Student: The target is a TonB-dependent receptor from unclassified Bacteroides: MAADDAKDKESATAKISISGTIIDETTGESLAGVSVSLEGTDRTVYTDFDGKFKFSGVAPGEYTIKTTFISYKAFSSKVNAEPNKKNALNVKLKSLAM

The starting antibody Fv is: VH: QVKLVESGGGVVQPGRSLRLSCEASGFSISSYYMHWVRQAPGKGLEWVAVITPDGSETYYADSVKGRFTISRDNSKNTVFMQMDSLRAEDTAVYYCHRLELKKDDFSLYWGQGTLVTVSS VL: DIQMTQSPSTLSASVGDRVTITCRASQFISDLLAWYQQKPGKAPKLLIYKATSLESGVPSRFSGSGSETHFTLTISSLQPDDVATYYCQELIPESFTFGQGTKVEIK

Modelled complex:
């Protein structure tokens, strides 16, 4: 039904988020400024100084989280975003030095 | 006490080259990302380049890409910038600086700057 | 590339006035923003990092606020020593773009 589609989409996505924390695998230090992309959307965020990121307003479903960061291996992981669940990831990045 | 001292600036004609040096003391650059930032006379600050601690990766602003090369010699505790094909718009004071983005160890140091003038 | 739009370009105010400078990012940058003060002939001096954290030794009349794309530097009571040009900088790796600067003057 065309009249409800915009409202239903916004209502369905307003309550779901995907979040996470990104650290250096070896040192345990929080990594600020990591580019985090939600594949299948146009959405990219950056980790804060605590290494935290958040995608708000996400529709339920399966997504792929991808990271890019200077001097670190790219990371990719699937996440199933579910209503009424904490959709959080703990990401550890490996340095490109090996 | 942390210090950064830039050198190698001067007056050159367009199309020529210059090499800048930044000598660090009070810390080892081997653990840090090192940067160049420039400021044209009467203008704002412009980030120019960064090099990773081990020197394996470098990144540049679009305005200098292909003409400038940042490098480091960790044994001499020194960062360099080779500037080729210089243009009038490259006229600026060039600052070396160390920027660290750690939650509990944010730090930032600037050198005094070295002036590069590109004129015919 | 991230663009940083700083306003106003020039600001005149009286001693004791509350001064507000804004900086807007073309993309969400979380709290990855720094504010600098620069006086003529000198290197920039860090005032605020992490968007809101005051650097050691900086007078408490300076404060930073905002996150994501909209950021503010506030001087609660302008002093003669605060005549300078102020810059914001985003701290995203491979970008590190500065705002155009705001020159603060006393009228």
């Amino acid at each position: 039904m065309a009249a409800d589609d915009a409202k239903d989409k916004e209502s369905a996505t307003a309550k779901i988020s995907i979040s996470g924390t990104i650290i250096d695998e070896t040192t345990g230090e929080s990594l600020a400024g990591v580019s985090v992309s939600l594949e299948g959307t146009d959405r990219t965020v950056y980790t804060d100084f605590d290494g935290k990121f958040k995608f708000s307003g996400v529709a339920p479903g399966e997504y792929t989280i991808k990271t890019t960061f200077i001097s670190y291996k790219a990371f990719s992981s699937k996440v199933n975003a579910e209503p009424n669940k904490k959709n959080a990831l703990n990401v550890k990045l490996k340095s490109l030095a090996m | 006490q942390v210090k950064l001292v830039e050198s190698g600036g001067g007056v050159v004609q367009p199309g020529r080259s210059l090499r800048l040096s930044c000598e660090a003391s009070g810390f080892s650059i081997s653990s840090y990302y090192m940067h160049w930032v420039r400021q044209a006379p009467g203008k704002g600050l412009e980030w120019v380049a960064v090099i990773t601690p081990d020197g394996s990766e470098t990144y540049y602003a679009d305005s200098v890409k292909g003409r400038f090369t940042i490098s480091r010699d960790n044994s001499k505790n020194t960062v360099f910038m080779q500037m080729d094909s210089l243009r009038a718009e490259d006229t600026a004071v060039y600052y070396c600086h160390r920027l660290e983005l750690k939650k509990d160890d944010f730090s930032l140091y600037w050198g005094q700057g070295t002036l590069v003038t590109v004129s015919s | 590339d991230i663009q940083m739009t700083q306003s106003p370009s020039t600001l005149s105010a009286s001693v004791g006035d509350r001064v507000t400078i804004t900086c807007r990012a073309s993309q969400f940058i979380s709290d990855l923003l720094a504010w600098y003060q620069q006086k003529p002939g000198k290197a920039p001096k860090l005032l605020i990092y992490k968007a809101t954290s005051l650097e050691s030794g900086v007078p408490s009349r300076f404060s930073g606020s905002g996150s994501e794309t909209h950021f503010t530097l506030t001087i609660s009571s302008l002093q003669p020593d605060d005549v300078a040009t102020y810059y914001c900088q985003e701290l995203i790796p491979e970008s590190f773009t500065f705002g155009q600067g705001t020159k603060v003057e006393i009228k």

Every structure here is computed, so each effect on binding is a prediction rather than a measurement.

L:P93 rests against target G33, F69 and I70 (numbering is sequential along each chain, with H: and L: marking the binder's heavy and light chains). Does L:P93A compromise binding relative to the start?

Tutor: Yes, it's predicted to compromise it. The mutant has no reliable bound pose. Alanine may be too small for this largely nonpolar patch, so the starting sequence remains the working design.

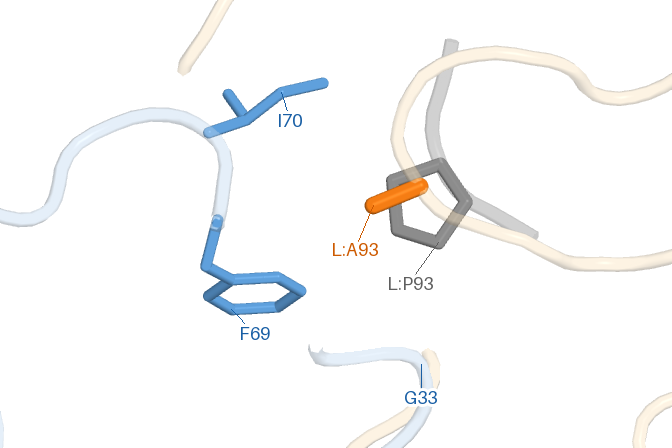
L:P93A beside target G33, F69 and I70, with the old side chain gray, the new one orange and target residues blue. Here and below, any dashes link polar atoms that lie close in one sampled model; some don't hold up in repeat predictions, and the text doesn't count them.

Student: L:E94 only grazes target I70. Does L:E94G make the binder stickier?

Tutor: No, it's modelled as about equally sticky, and isn't kept. Glycine makes no steady contact. Elsewhere, H:Y33 gains a hydrogen bond to the target's I70 backbone while L:Q27 loses one to target Y46, changes that may offset each other.

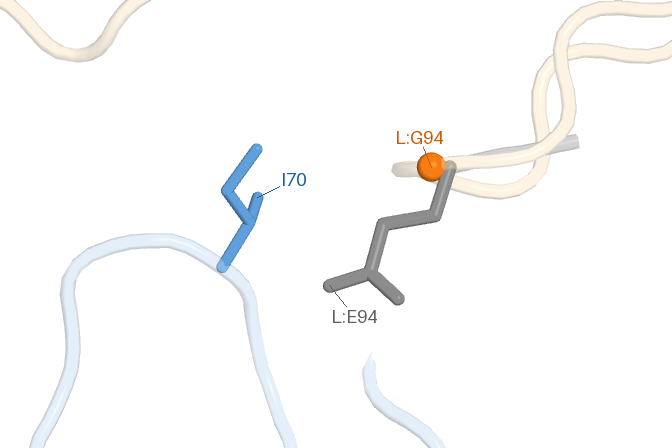
L:E94G near target I70.

Student: L:D31 touches target D48 and F49 and hydrogen-bonds to the F49 backbone. What's the verdict on L:D31E?

Tutor: Unfavourable, with weaker predicted binding and no dependable pose. Glutamate keeps the negative charge near target D48, and its extra length may spoil the backbone hydrogen bond.

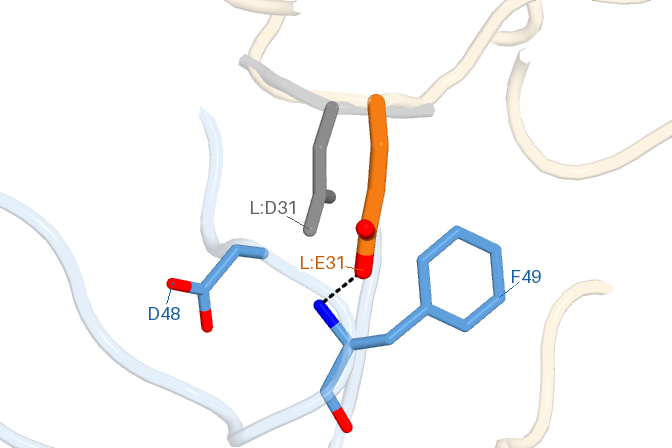
L:D31E with target D48 and F49.

Student: H:E57 lies against target S71 and hydrogen-bonds to its backbone. Would the binder bind better or worse after H:E57Q?

Tutor: Better, by prediction, so this becomes the working design. Glutamine keeps the hydrogen bond, though not the packing. A neutral amide may be cheaper to shield from water than a carboxylate.

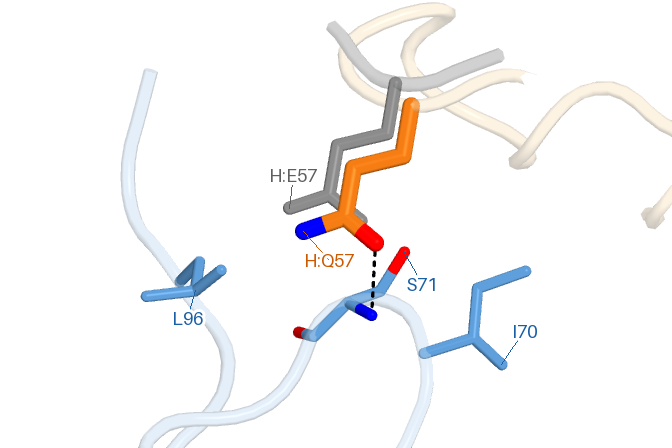
H:E57Q among target I70, S71 and L96.

Student: L:E94 now has no steady target contact. Is L:E94Q likely to hurt the interaction?

Tutor: No, the predicted interaction stays about the same. Glutamine just brushes target I70, and H:K103 picks up packing against target D50. The charge at L:94 seems to matter little in this design, and glutamate stays.

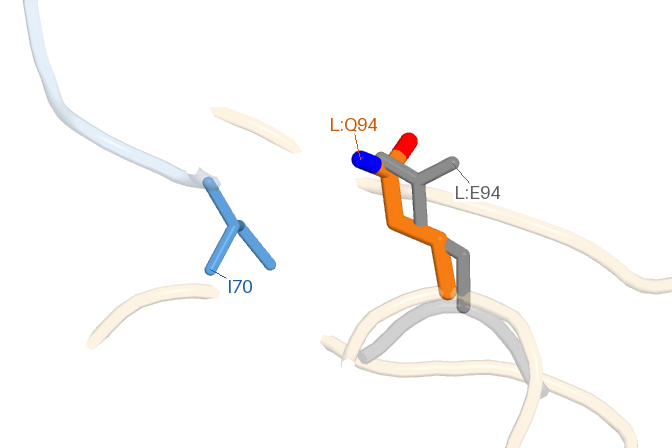
L:E94Q beside target I70.

Student: H:S56 has no stable target contact, while L:L32 leans on target F49. Is H:S56K with L:L32E an upgrade?

Tutor: No, a large predicted downgrade, with no trustworthy pose. A carboxylate beside the target's F49 ring and acidic D48 is a plausible cause, but the two mutations aren't separated.

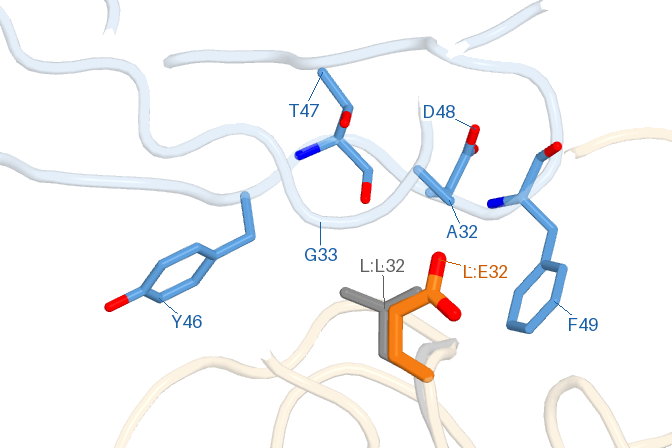
L:L32E laid onto the earlier design's pose, near target Y46, D48 and F49.

Student: H:K102 and H:K103 form salt bridges with target E29 and D50, respectively. Does H:K102T with H:K103Q compromise binding relative to the working design?

Tutor: Yes, the predictions have it severely compromised. No convincing pose emerges. Neither neutral replacement can form a salt bridge, which suggests that at least one of these charge pairs matters.

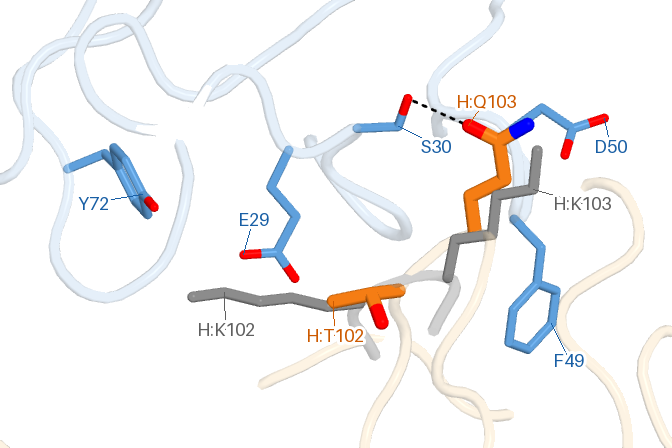
H:K102T and H:K103Q with target E29, F49 and D50.

Student: H:T52 sits against target I70. Does H:T52N make the binder stickier?

Tutor: No, it's expected to be about equally sticky. Asparagine instead touches and hydrogen-bonds to target S71, apparently an even trade. The working design keeps threonine.

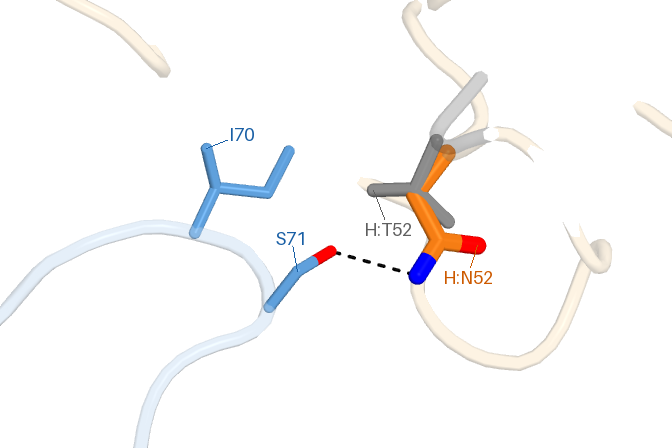
H:T52N beside target I70 and S71.

Student: H:K103 pairs with target D50. What's the verdict on H:K103R?

Tutor: Neutral. Predicted binding is essentially unchanged, so lysine stays. Arginine preserves the salt bridge and packs against target D50, suggesting that either positive side chain serves.

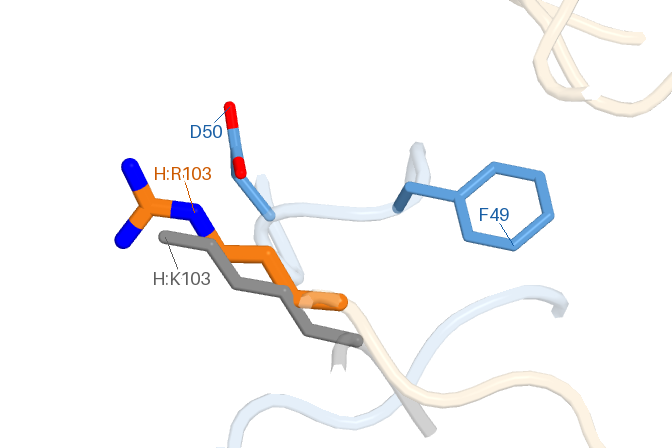
H:K103R near target F49 and D50.

Student: H:F106 and L:L91 both press on target F49. Would binding be better or worse after H:F106K with L:L91F?

Tutor: Worse, apparently, and the model can't place the binder with confidence. Lysine brings charge into a hydrophobic cluster, while the new phenylalanine may crowd it. Either could be responsible.

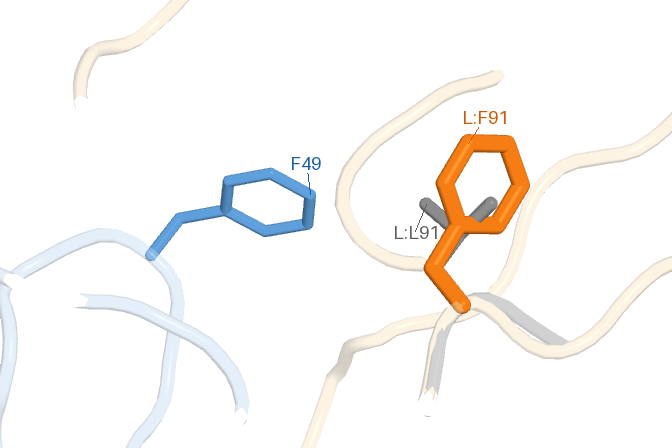
L:L91F beside target F49.

Student: H:S56 still lacks a steady partner, and H:K102 bridges to target E29. Is H:S56T with H:K102L likely to hurt?

Tutor: Yes, it likely hurts predicted binding, and the pose is uncertain. Leucine can't pair with target E29, which fits the earlier loss involving H:K102T, though neither mutant isolates this lysine.

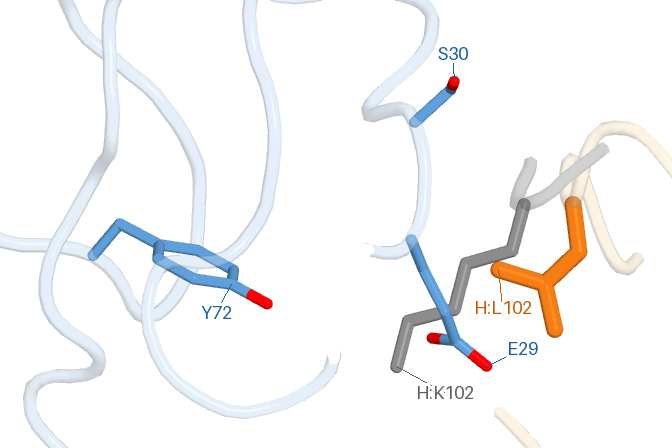
H:K102L with target E29, S30 and Y72.

Student: H:S31 makes no consistent contact with the target. Is H:S31D an upgrade?

Tutor: No, more of a sidegrade in the predictions, and it isn't adopted. Aspartate finds no partner either, probably because the position lies outside the interface.

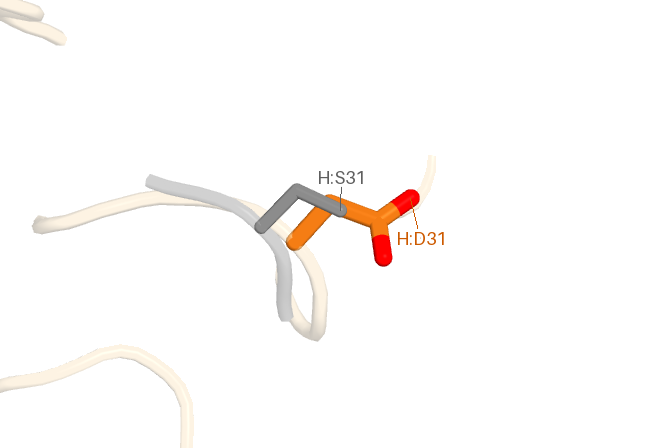
H:S31D, with no target residue close enough to draw.

Student: H:Y59 contacts target I70, and L:P93 contacts target G33, F69 and I70. Does H:Y59I with L:P93I compromise binding?

Tutor: No, it's a predicted improvement, and both join the working design. H:I59 still packs against target I70, while L:I93 only skims F69 and I70. Packing also appears between H:Q57 and target I70, H:K103 and target D50, and L:I2 and target Y46, so the binder may settle differently. Neither mutation earns the credit alone, but proline is evidently replaceable here, perhaps because isoleucine offers bulk that alanine lacks.

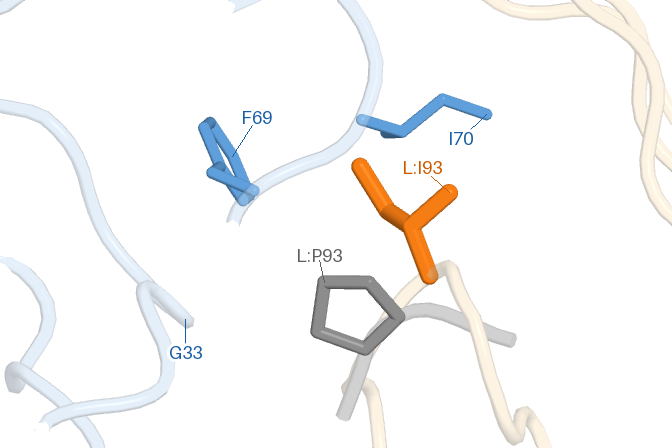
L:P93I near target G33, F69 and I70.

Student: H:I59 now meets target I70, and L:L32 meets target F49. Does H:I59T with L:L32Y make the binder stickier?

Tutor: No, it's computed to be far less sticky, without a reliable pose. Threonine offers less nonpolar surface, and tyrosine may be too large beside target F49. Both mutants that replace L:L32 fare very poorly, although each carries a second mutation.

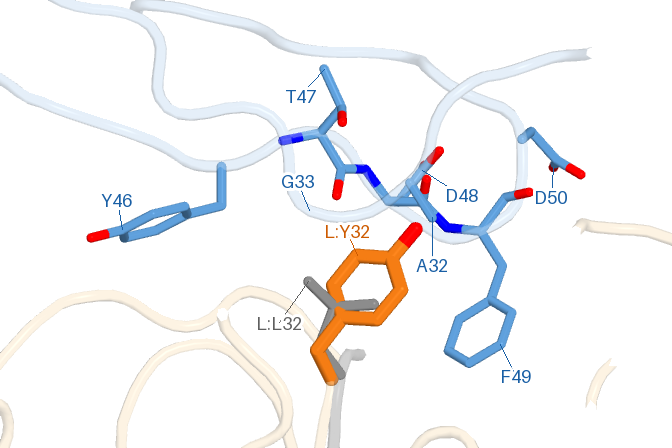
L:L32Y laid onto the earlier design's pose, near target D48, F49 and D50.

Student: H:Y33 packs against target I70 and hydrogen-bonds to its backbone and to target S71. L:Q27 hardly reaches target Y46. What's the verdict on H:Y33F with L:Q27G?

Tutor: Favourable: predicted binding improves, and both carry forward. H:F33 keeps the packing without the hydrogen bonds, and L:G27 has no steady contact. Perhaps the hydroxyl's bonds don't repay its removal from water, or glycine relaxes its loop. The contacts alone don't explain the gain.

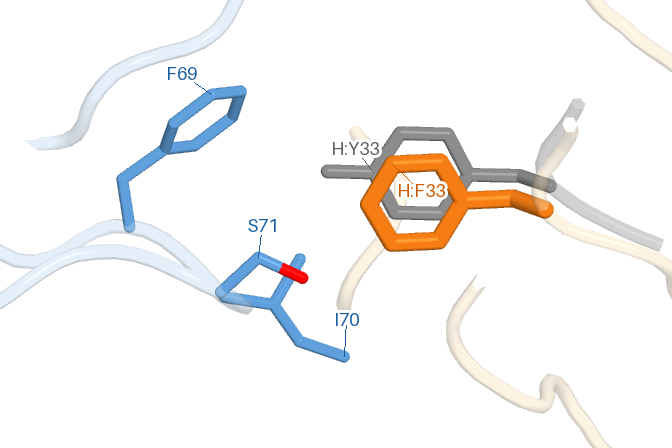
H:Y33F beside target F69, I70 and S71.

Student: L:I92 rests on target Y46. Would binding be better or worse after L:I92L?

Tutor: Worse, according to the model, even though leucine touches both Y46 and G33 on the target. Isoleucine's branching near the backbone may suit this loop better. An extra contact needn't mean a better fit.

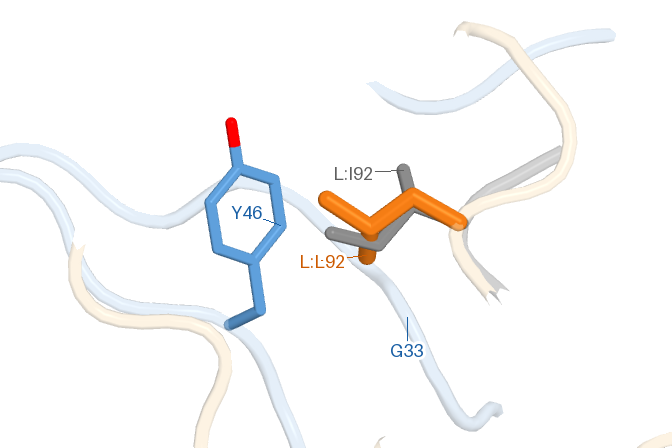
L:I92L with target G33 and Y46.

Student: L:F96 has no lasting target contact. Is L:F96L likely to hurt the interaction?

Tutor: No, it's actually predicted to help, and it enters the working design. Leucine makes no steady contact either, so the effect may be indirect, perhaps through packing within the antibody.

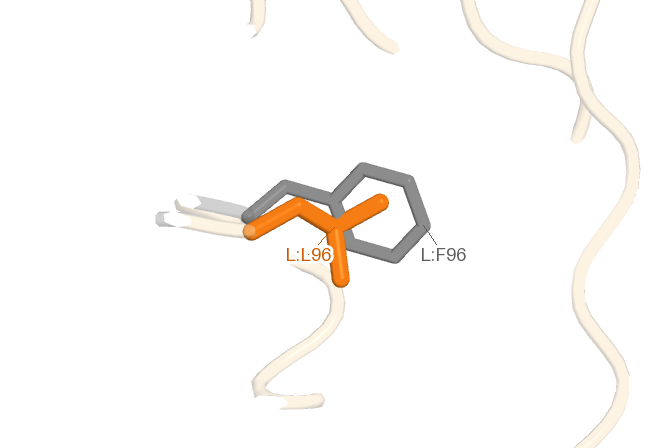
L:F96L, with no target residue near enough to show.

Student: L:S53 has no steady target partner, while L:E94 now packs against target I70 and hydrogen-bonds to its backbone. Is L:S53K with L:E94Q an upgrade?

Tutor: No, a predicted downgrade. L:Q94 keeps both interactions and L:K53 gains none, so the contacts offer no explanation. L:E94Q alone is neutral in an earlier design, which casts suspicion on the lysine, but the surroundings now differ.

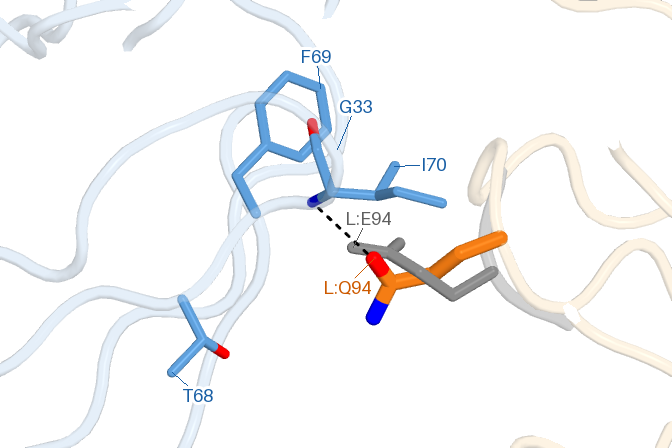
L:E94Q among target G33, T68, F69 and I70.

Student: Which design is best overall?

Tutor: The one carrying H:Y33F, H:E57Q, H:Y59I, L:Q27G, L:P93I and L:F96L. It has a confidently modelled interface and is predicted to bind far better than the start: VH: QVKLVESGGGVVQPGRSLRLSCEASGFSISSYFMHWVRQAPGKGLEWVAVITPDGSQTIYADSVKGRFTISRDNSKNTVFMQMDSLRAEDTAVYYCHRLELKKDDFSLYWGQGTLVTVSS VL: DIQMTQSPSTLSASVGDRVTITCRASGFISDLLAWYQQKPGKAPKLLIYKATSLESGVPSRFSGSGSETHFTLTISSLQPDDVATYYCQELIIESLTFGQGTKVEIK

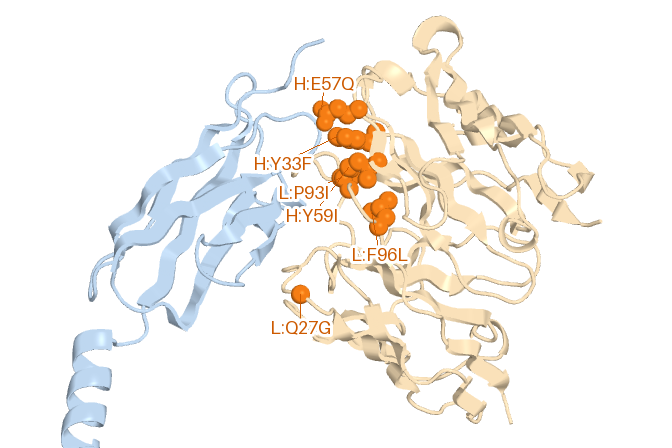
The final complex, with the target pale blue, the binder pale orange and side chains that differ from the start as orange spheres.

Student: What does this target want from a binder?

Tutor: The predictions favour mostly nonpolar packing around two target residues. I70 is met by H:F33, H:T52, H:I59 and neutral H:Q57, with L:E94 bonding to its backbone. F49 is surrounded by H:L101, H:F106, L:L32, L:L91 and L:K50, with the short L:D31 bonding to its backbone.

They also favour positive side chains at H:102 and H:103, facing target E29 and D50, with lysine or arginine serving at H:103. Target Y46 takes packing from L:I2 and L:I92, plus a backbone hydrogen bond from L:F28.

They argue against alanine at L:93, glutamate at L:31 and leucine at L:92. Less certainly, because those mutations come in pairs, they discourage removing the salt bridges, making H:59 small and polar, or adding charge or bulk around target F49.